# Designing a minibinder for the immunity protein Imm1

The target is the immunity protein Imm1 from Pseudomonadota.

Target sequence: MPHVIQMTLDDRLLDISAPGPWARALDLMQSTSRFELWVSVPDGPSMCMLRNGESAWLMYLREPGDSGFRSVGDTHRPGVEVFTLGNGQVDEYPRAWCIDLAQCLQALVDFRDRNGARPESITWCES

Starting 64-residue minibinder: MRSPRELHREFLRYLRENGLLEEAARSSMEEVAEIFERFLGREASEDEVEALRRFRRWLSHEYR

The two are predicted to dock like this:
């Protein structure tokens, strides 16, 4: 059966069922400077993008509750970035995990186009 | 020795069986870590805490 991929920006379920709504969803994510974004195949893989300004990183899960993978950025970058989560809580993550927004955008497109497969354009580290 | 994937699957089962899913989903990182260490029966390693942060994101998203 075909899988319906779902996308949420913080608490907002976005329509990605057709090219027009998909383009608008991508425009919204690019114009929103801080968020927790999820794309998921129900009962299957999911991917999370956390964004704070120009800093962003990705997490990929093979299945619900998976230990998952995180993006690898510049491993020499010290320190942490602060992210505001969908529920308003604040967390810190290494700057070394953060990658370009263009990479995040491509990863979202790839995830949707390949029915939840792990995007190959990202360097991943399994925990 | 359990893999991280097996460990998270077992922790999720523990939360479900003990009726802790909604509580954990609403909890701070510190509170989730306490629940996790109760499940483990020991202190979590630095790597386990880091993986738990990512698990918490998924849990908070799924059981909101």
């Amino acid at each position: 059966m075909p899988h319906v991929i779902q996308m949420t920006l913080d608490d907002r379920l976005l329509d990605i069922s057709a090219p027009g709504p998909w383009a608008r969803a991508l425009d919204l994510m690019q114009s929103t400077s801080r968020f927790e974004l999820w794309v998921s195949v129900p009962d299957g893989p999911s991917m999370c993008m956390l964004r704070n300004g120009e800093s962003a990183w990705l997490m990929y899960l093979r299945e619900p509750g998976d230990s998952g993978f995180r993006s690898v950025g510049d491993t020499h970058r010290p320190g942490v970035e602060v992210f505001t989560l969908g529920n308003g809580q604040v967390d810190e993550y290494p700057r070394a995990w953060c990658i370009d927004l263009a990479q995040c955008l491509q990863a979202l497109v790839d995830f949707r186009d390949r029915n939840g497969a792990r995007p190959e354009s990202i360097t991943w580290c399994e925990s | 020795m359990r893999s991280p994937r097996e460990l998270h699957r077992e922790f999720l089962r523990y939360l479900r069986e003990n009726g802790l899913l909604e509580e954990a989903a609403r909890s701070s990182m510190e509170e989730v870590a306490e629940i996790f260490e109760r499940f483990l029966g020991r202190e979590a390693s630095e790597d386990e805490v880091e993986a738990l942060r990512r698990f918490r994101r998924w849990l908070s998203h799924e059981y909101r």

Every structure and binding outcome here was predicted computationally, and none was measured in an experiment.

## Design 1: R5H

Against the starting design, R5H likely lost on binding. In the binder's first helix, R5 had formed salt bridges with the target's E63 and D66 and rested against R62. Histidine, shorter and mostly uncharged, probably suited this acidic loop less well, though it could not be placed reliably.

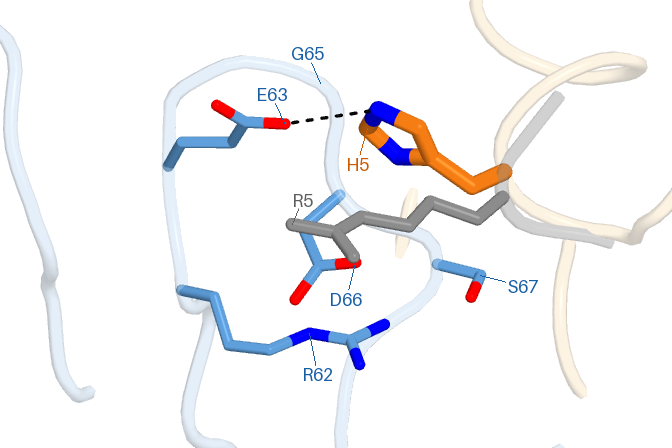
R5H near target R62, E63 and D66, with the old side chain gray, the new one orange and target residues blue. Dashes in these pictures mark polar contacts in a single prediction; only those that persist from model to model count as bonds in the text.

## Design 2: E50D + W58Y

Taken together, E50D + W58Y appeared to favor predicted binding, and both were kept. In the binder's fourth helix, the shorter D50 only grazed the target's W97. Y58 gave up tryptophan's contact with target W38, stayed against L61, P64 and G65, and added a hydrogen bond to the G65 backbone. That bond may have helped, but the replacements were not separated.

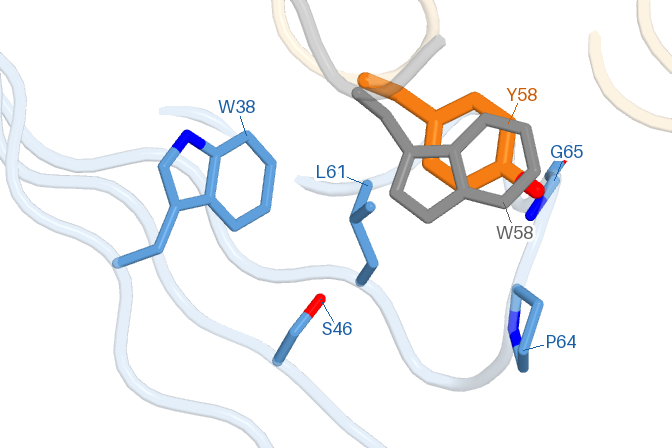
W58Y beside target W38, L61, P64 and G65.

## Design 3: Y58H

With Y58H, predicted binding suffered badly. The model found no dependable pose for the histidine. Its smaller ring may have been unable to cover the target's L61 and P64 while reaching the G65 backbone, as tyrosine had.

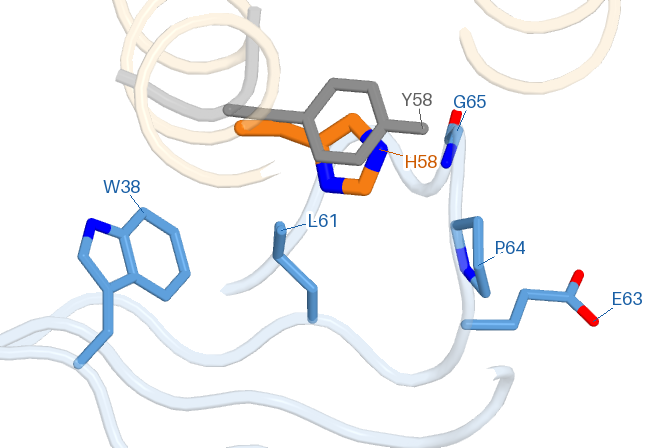
Y58H beside target L61, P64 and G65.

## Design 4: R56Y + R57G

Were the binder to take on R56Y + R57G, the expected result would be a large loss of binding. R56 had bonded with the target's Q89 and D91, and R57 with E36 and Y93. Neither new residue had a trustworthy position. Glycine offers no side chain for packing and tends to weaken helices, which may have contributed.

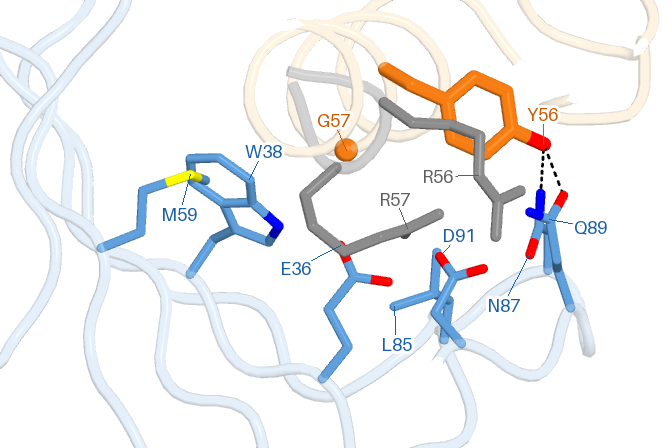
R56Y + R57G near target E36, L85, Q89 and D91.

## Design 5: R57V

Against the best design so far, R57V likely won on binding, and it was carried forward. The binder lost its salt bridge with target E36, but valine packed against M59 and Y93, and the neighboring Y58 now reached target W38. A compact hydrophobic group seemed to suit this largely nonpolar patch better than a long, charged one.

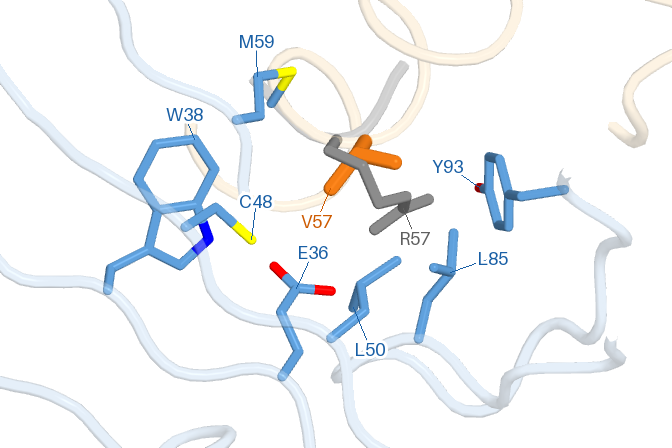
R57V among target E36, M59 and Y93.

## Design 6: R53F + H61R

As a pair, R53F + H61R appeared strongly unfavorable for predicted binding. F53 lay against the target's Y93 and W97 but could not keep arginine's salt bridge with D91. R61, like the histidine before it, leaned on target W38. The missing salt bridge was a plausible cause, though binder F55 and Y58 also lost some packing.

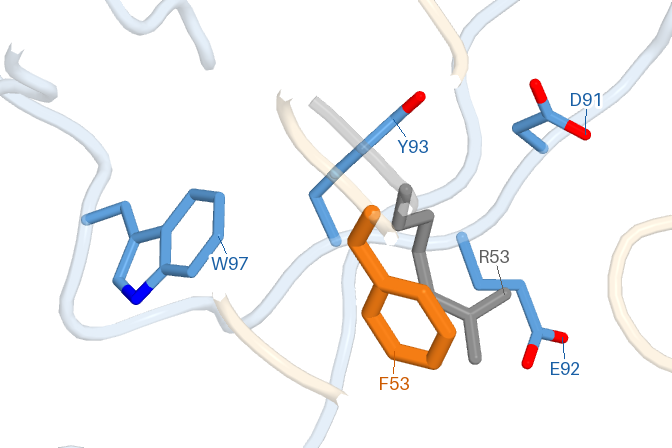
R53F near target D91, Y93 and W97.

## Design 7: R5E + H61E

Computed binding fell sharply with R5E + H61E, and neither glutamate could be positioned with confidence. E5 would bring a negative charge toward the target's E63 and D66, while E61 would remove the ring that had rested on W38. Either could have been costly.

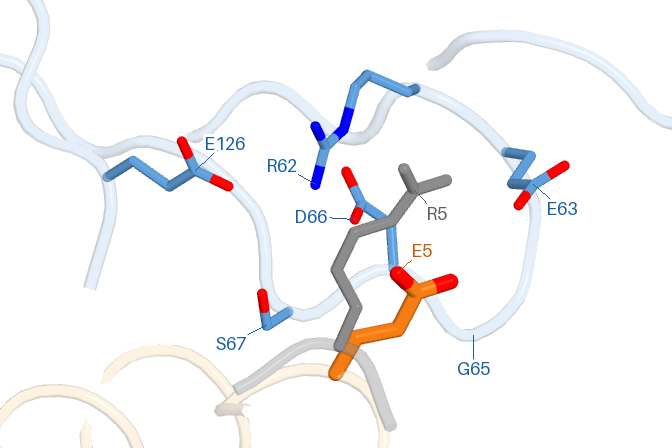
R5E near target R62, E63 and D66.

## Design 8: A33R + R56T

Adopting A33R + R56T was predicted to improve binding, and both stayed. Position 33, in the binder's third helix, had no lasting target contact before or after. T56 surrendered arginine's bonds to target Q89 and D91 and merely brushed Y93. Any benefit may have been indirect: binder D50 gained a salt bridge with target R70, and R53 reached W97 and the E92 backbone.

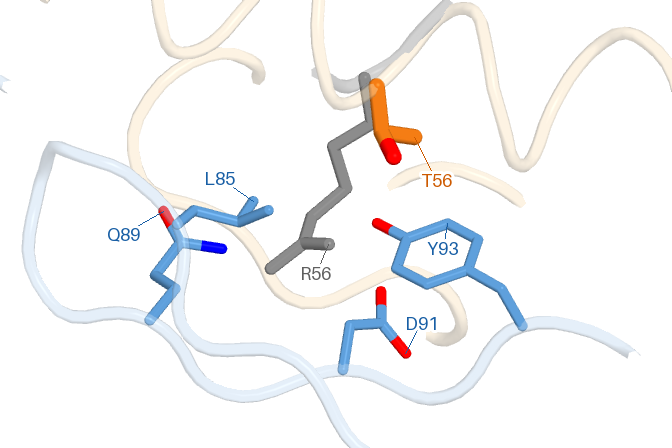
R56T near target Q89, D91 and Y93.

## Design 9: H61R

Against the best design so far, H61R likely tied on binding, so histidine remained. Arginine still packed against the target's W38, though without histidine's hydrogen bond to it. This tolerance pointed to R53F as the more likely problem in design 6, although the surrounding sequence had since changed.

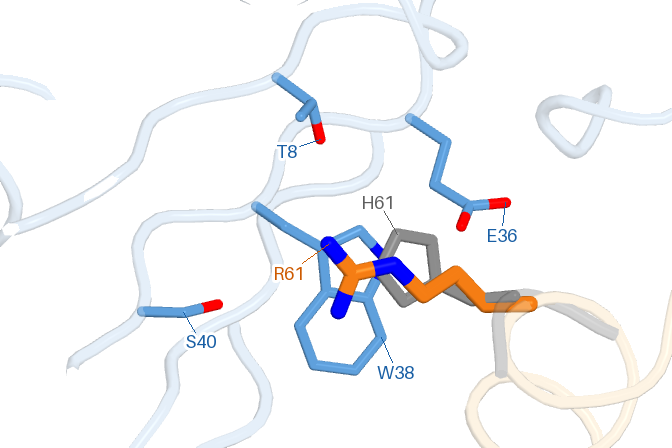
H61R beside target W38.

## Design 10: H8D

Taken on its own, H8D appeared to disfavor predicted binding heavily. Aspartate in the first helix still touched the target's S67, but binder F55 came away from G65 and Y58 from W38. A small, negative side chain may have been a poor match for this already acidic target loop.

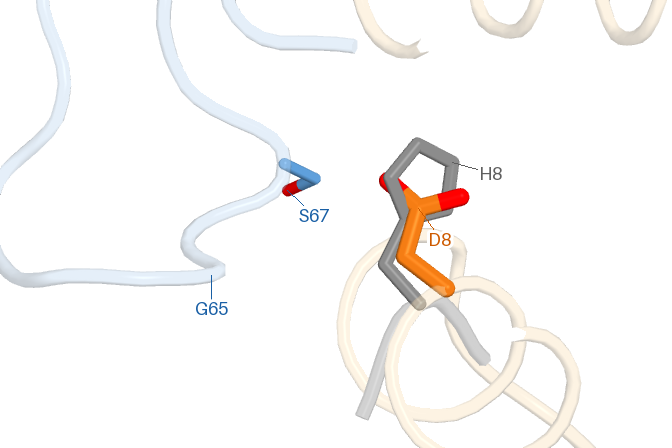
H8D near target G65 and S67.

## Design 11: R5D + T56M

With R5D + T56M, modelled binding suffered greatly. D5 formed a salt bridge with the target's R62 and hydrogen-bonded to S67, but it lost arginine's pairing with E63 and sat near the like charges of D66 and E126. M56 made only glancing contacts. Repulsion at position 5 would fit design 7 too, though neither design tested it alone.

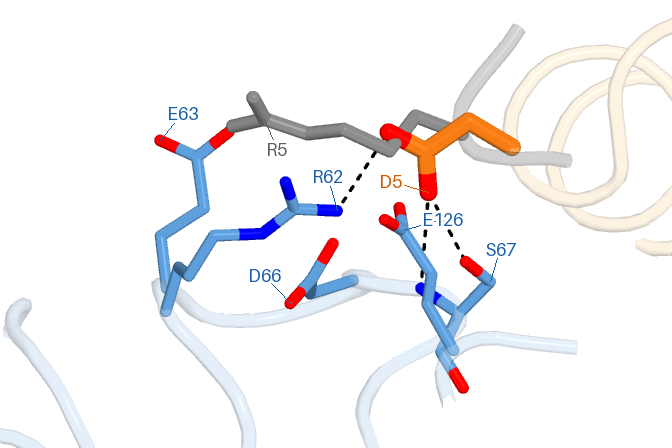
R5D among target R62, E63, D66 and E126.

## Design 12: T56E + Y58E

Were the binder to take on T56E + Y58E, a steep loss of binding would be expected. E56 gained a hydrogen bond to the target's Q89. E58 kept the bond to the G65 backbone but lost tyrosine's packing on W38 and P64, hinting that the bond could not make up for the ring.

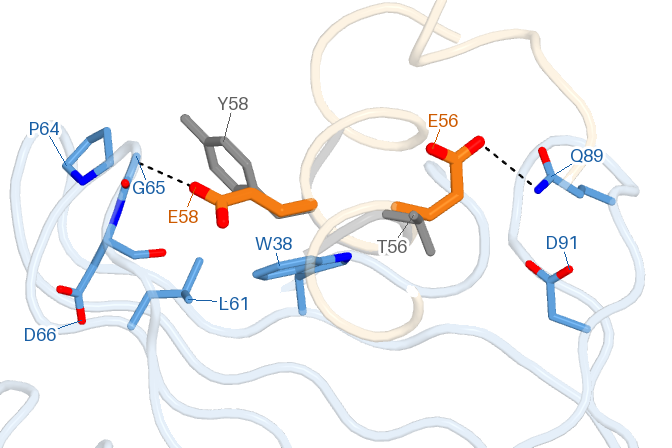
T56E + Y58E near target W38, P64, G65 and Q89.

## Design 13: P4K + R5K

Against the best design so far, P4K + R5K likely lost on binding. K4, like proline, hardly met the target's S67 and S127. K5 held the salt bridge with E63 but dropped arginine's contacts with R62, D66 and S67. Positive charge alone may not have been enough, although removing proline could also have altered the start of the helix.

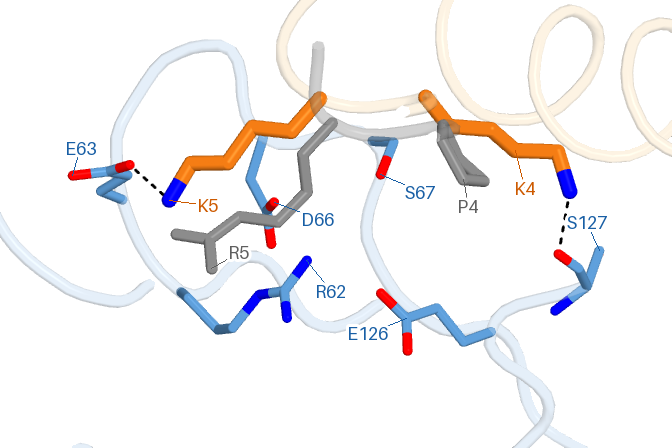
P4K + R5K near target R62, E63, D66 and S67.

## Design 14: Y58E + H61I

Together, Y58E + H61I appeared to undermine predicted binding severely. They removed the binder rings that had rested on the target's W38, along with H61's hydrogen bond to it. With no reliable pose for either new residue, the blame could not be divided, but the result echoed the other losses of a large ring at 58.

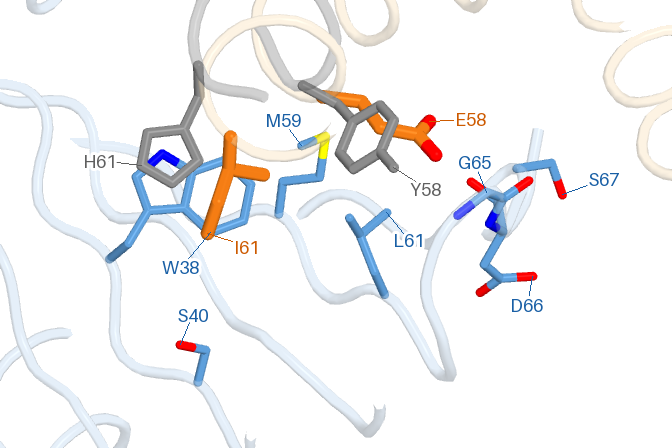
Y58E + H61I near target W38, L61 and G65.

## Design 15: A25L + T56V

Predicted binding dropped substantially with A25L + T56V. In the binder's second helix, L25 only skimmed the target's N87 and Q89, as alanine had, and V56 was as marginal as threonine. Binder R5, F55 and Y58 each lost some packing, but the contacts at the replaced sites did not explain why.

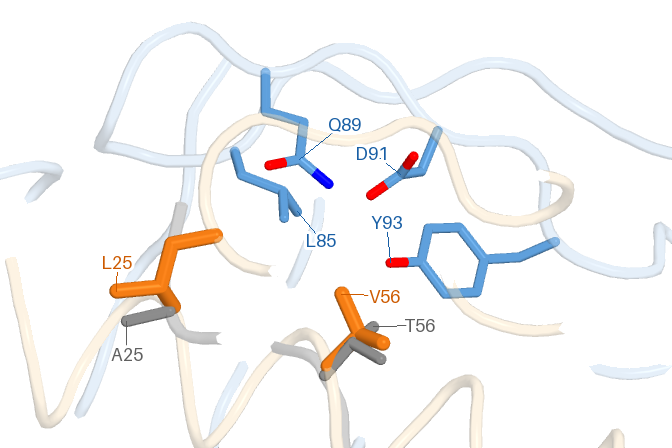
A25L + T56V near target L85, Q89 and D91.

## Design 16: Y58F

For Y58F, the expected result was a loss of binding. Phenylalanine preserved the packing on the target's W38, L61, P64 and G65, but without a hydroxyl it lost the hydrogen bond to the G65 backbone. Alongside the histidine and glutamate variants, this suggested that position 58 benefited from a large ring and that bond together.

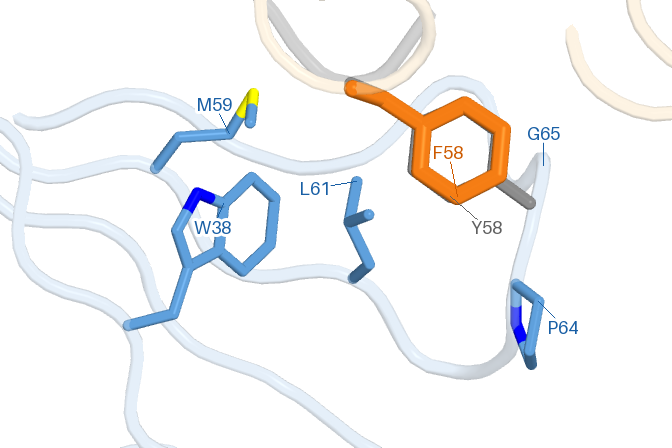
Y58F beside target W38, L61, P64 and G65.

## Design 17: D47E + R54K

Against the best design so far, D47E + R54K likely lost on binding. In the fourth helix, E47 gave up aspartate's faint touch on target S127. K54 kept arginine's packing on target W57, M59, F69, R70 and W97, but its backbone partners shifted from S67, G68 and E126 to S67 and S127. Arginine's broad, hydrogen-donating tip may have fitted better.

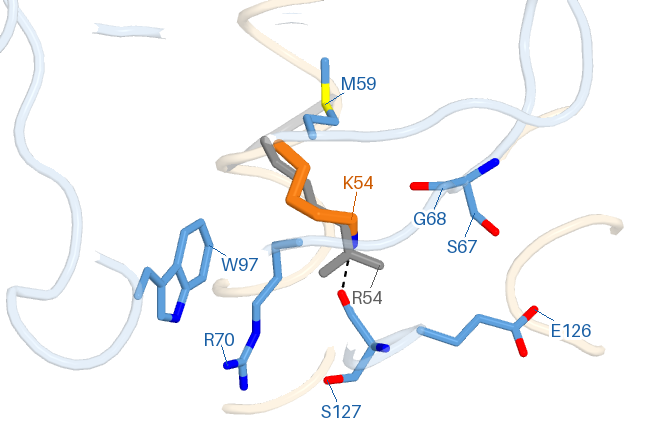
R54K among target S67, G68, E126 and S127.

## Design 18: H8F

Taken on its own, H8F appeared to favor predicted binding, and it was retained. Phenylalanine lay against the target's S67 just as histidine had, so the contacts offered no clear explanation. Given the result with aspartate, a larger, nonpolar ring may simply have covered the loop better.

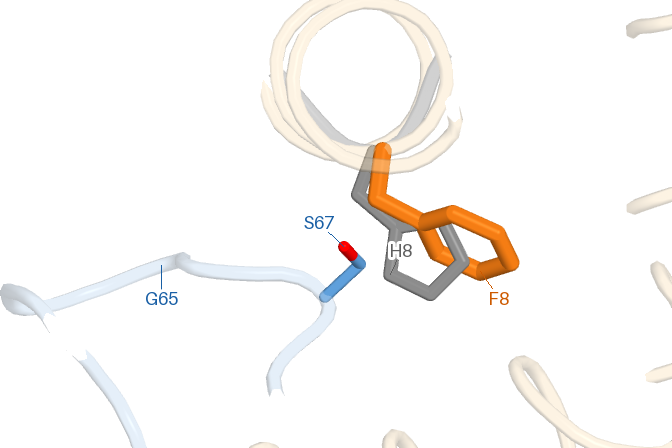
H8F near target G65 and S67.

## Design 19: F8Y + R54F

With F8Y + R54F, computed binding suffered heavily. Y8 no longer stayed against the target's S67. F54 packed widely, including on target W57, M59 and W97, but could not supply arginine's hydrogen bonds to the S67, G68 and E126 backbones. Leaving those polar groups unpartnered may have hurt, though F8Y could share the responsibility.

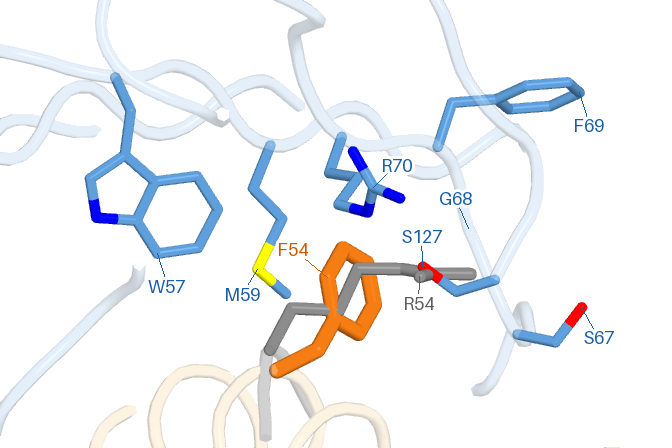
R54F among target W57, M59, S67 and G68.

## What the predictions favor for Imm1

Design 18 was the best overall, carrying H8F + A33R + E50D + R56T + R57V + W58Y. It had a confidently modelled interface and was predicted to bind far better than the starting design.

Final sequence: MRSPRELFREFLRYLRENGLLEEAARSSMEEVREIFERFLGREASEDEVDALRRFTVYLSHEYR

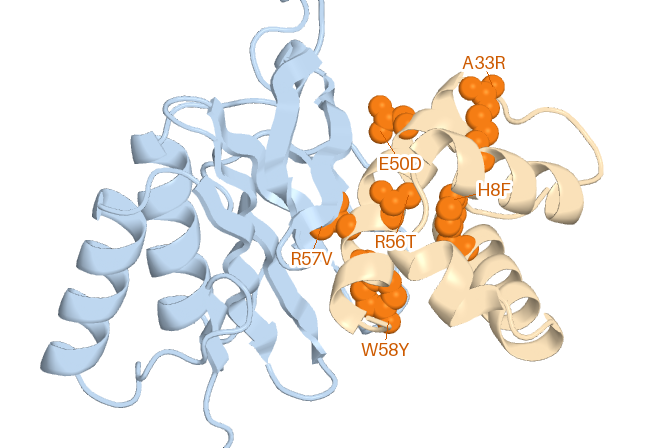
The final complex, with the target pale blue, the binder pale orange and side chains that differ from the start as orange spheres.

The binder's fourth helix carried most of the interface. The predictions favored arginine at 54, packing among the target's hydrophobic residues while bonding to its backbone, and compact valine at 57, against target W57, M59 and Y93. At 58 they favored tyrosine, whose ring covered target L61 and P64 while it hydrogen-bonded to G65. Binder R53 against target Y93 and W97, and binder D50 paired with target R70, supported this core. Histidine and arginine served about equally at 61, while T56 contributed little direct contact.

In the first helix, the predictions favored arginine at 5, facing the target's E63, and phenylalanine at 8, over S67. They argued against aspartate at 8 and against shrinking the ring or removing the hydroxyl at 58. On evidence from paired replacements, they also discouraged acidic residues at 5 and 58, glycine at 57, and giving up the arginines at 53 and 54.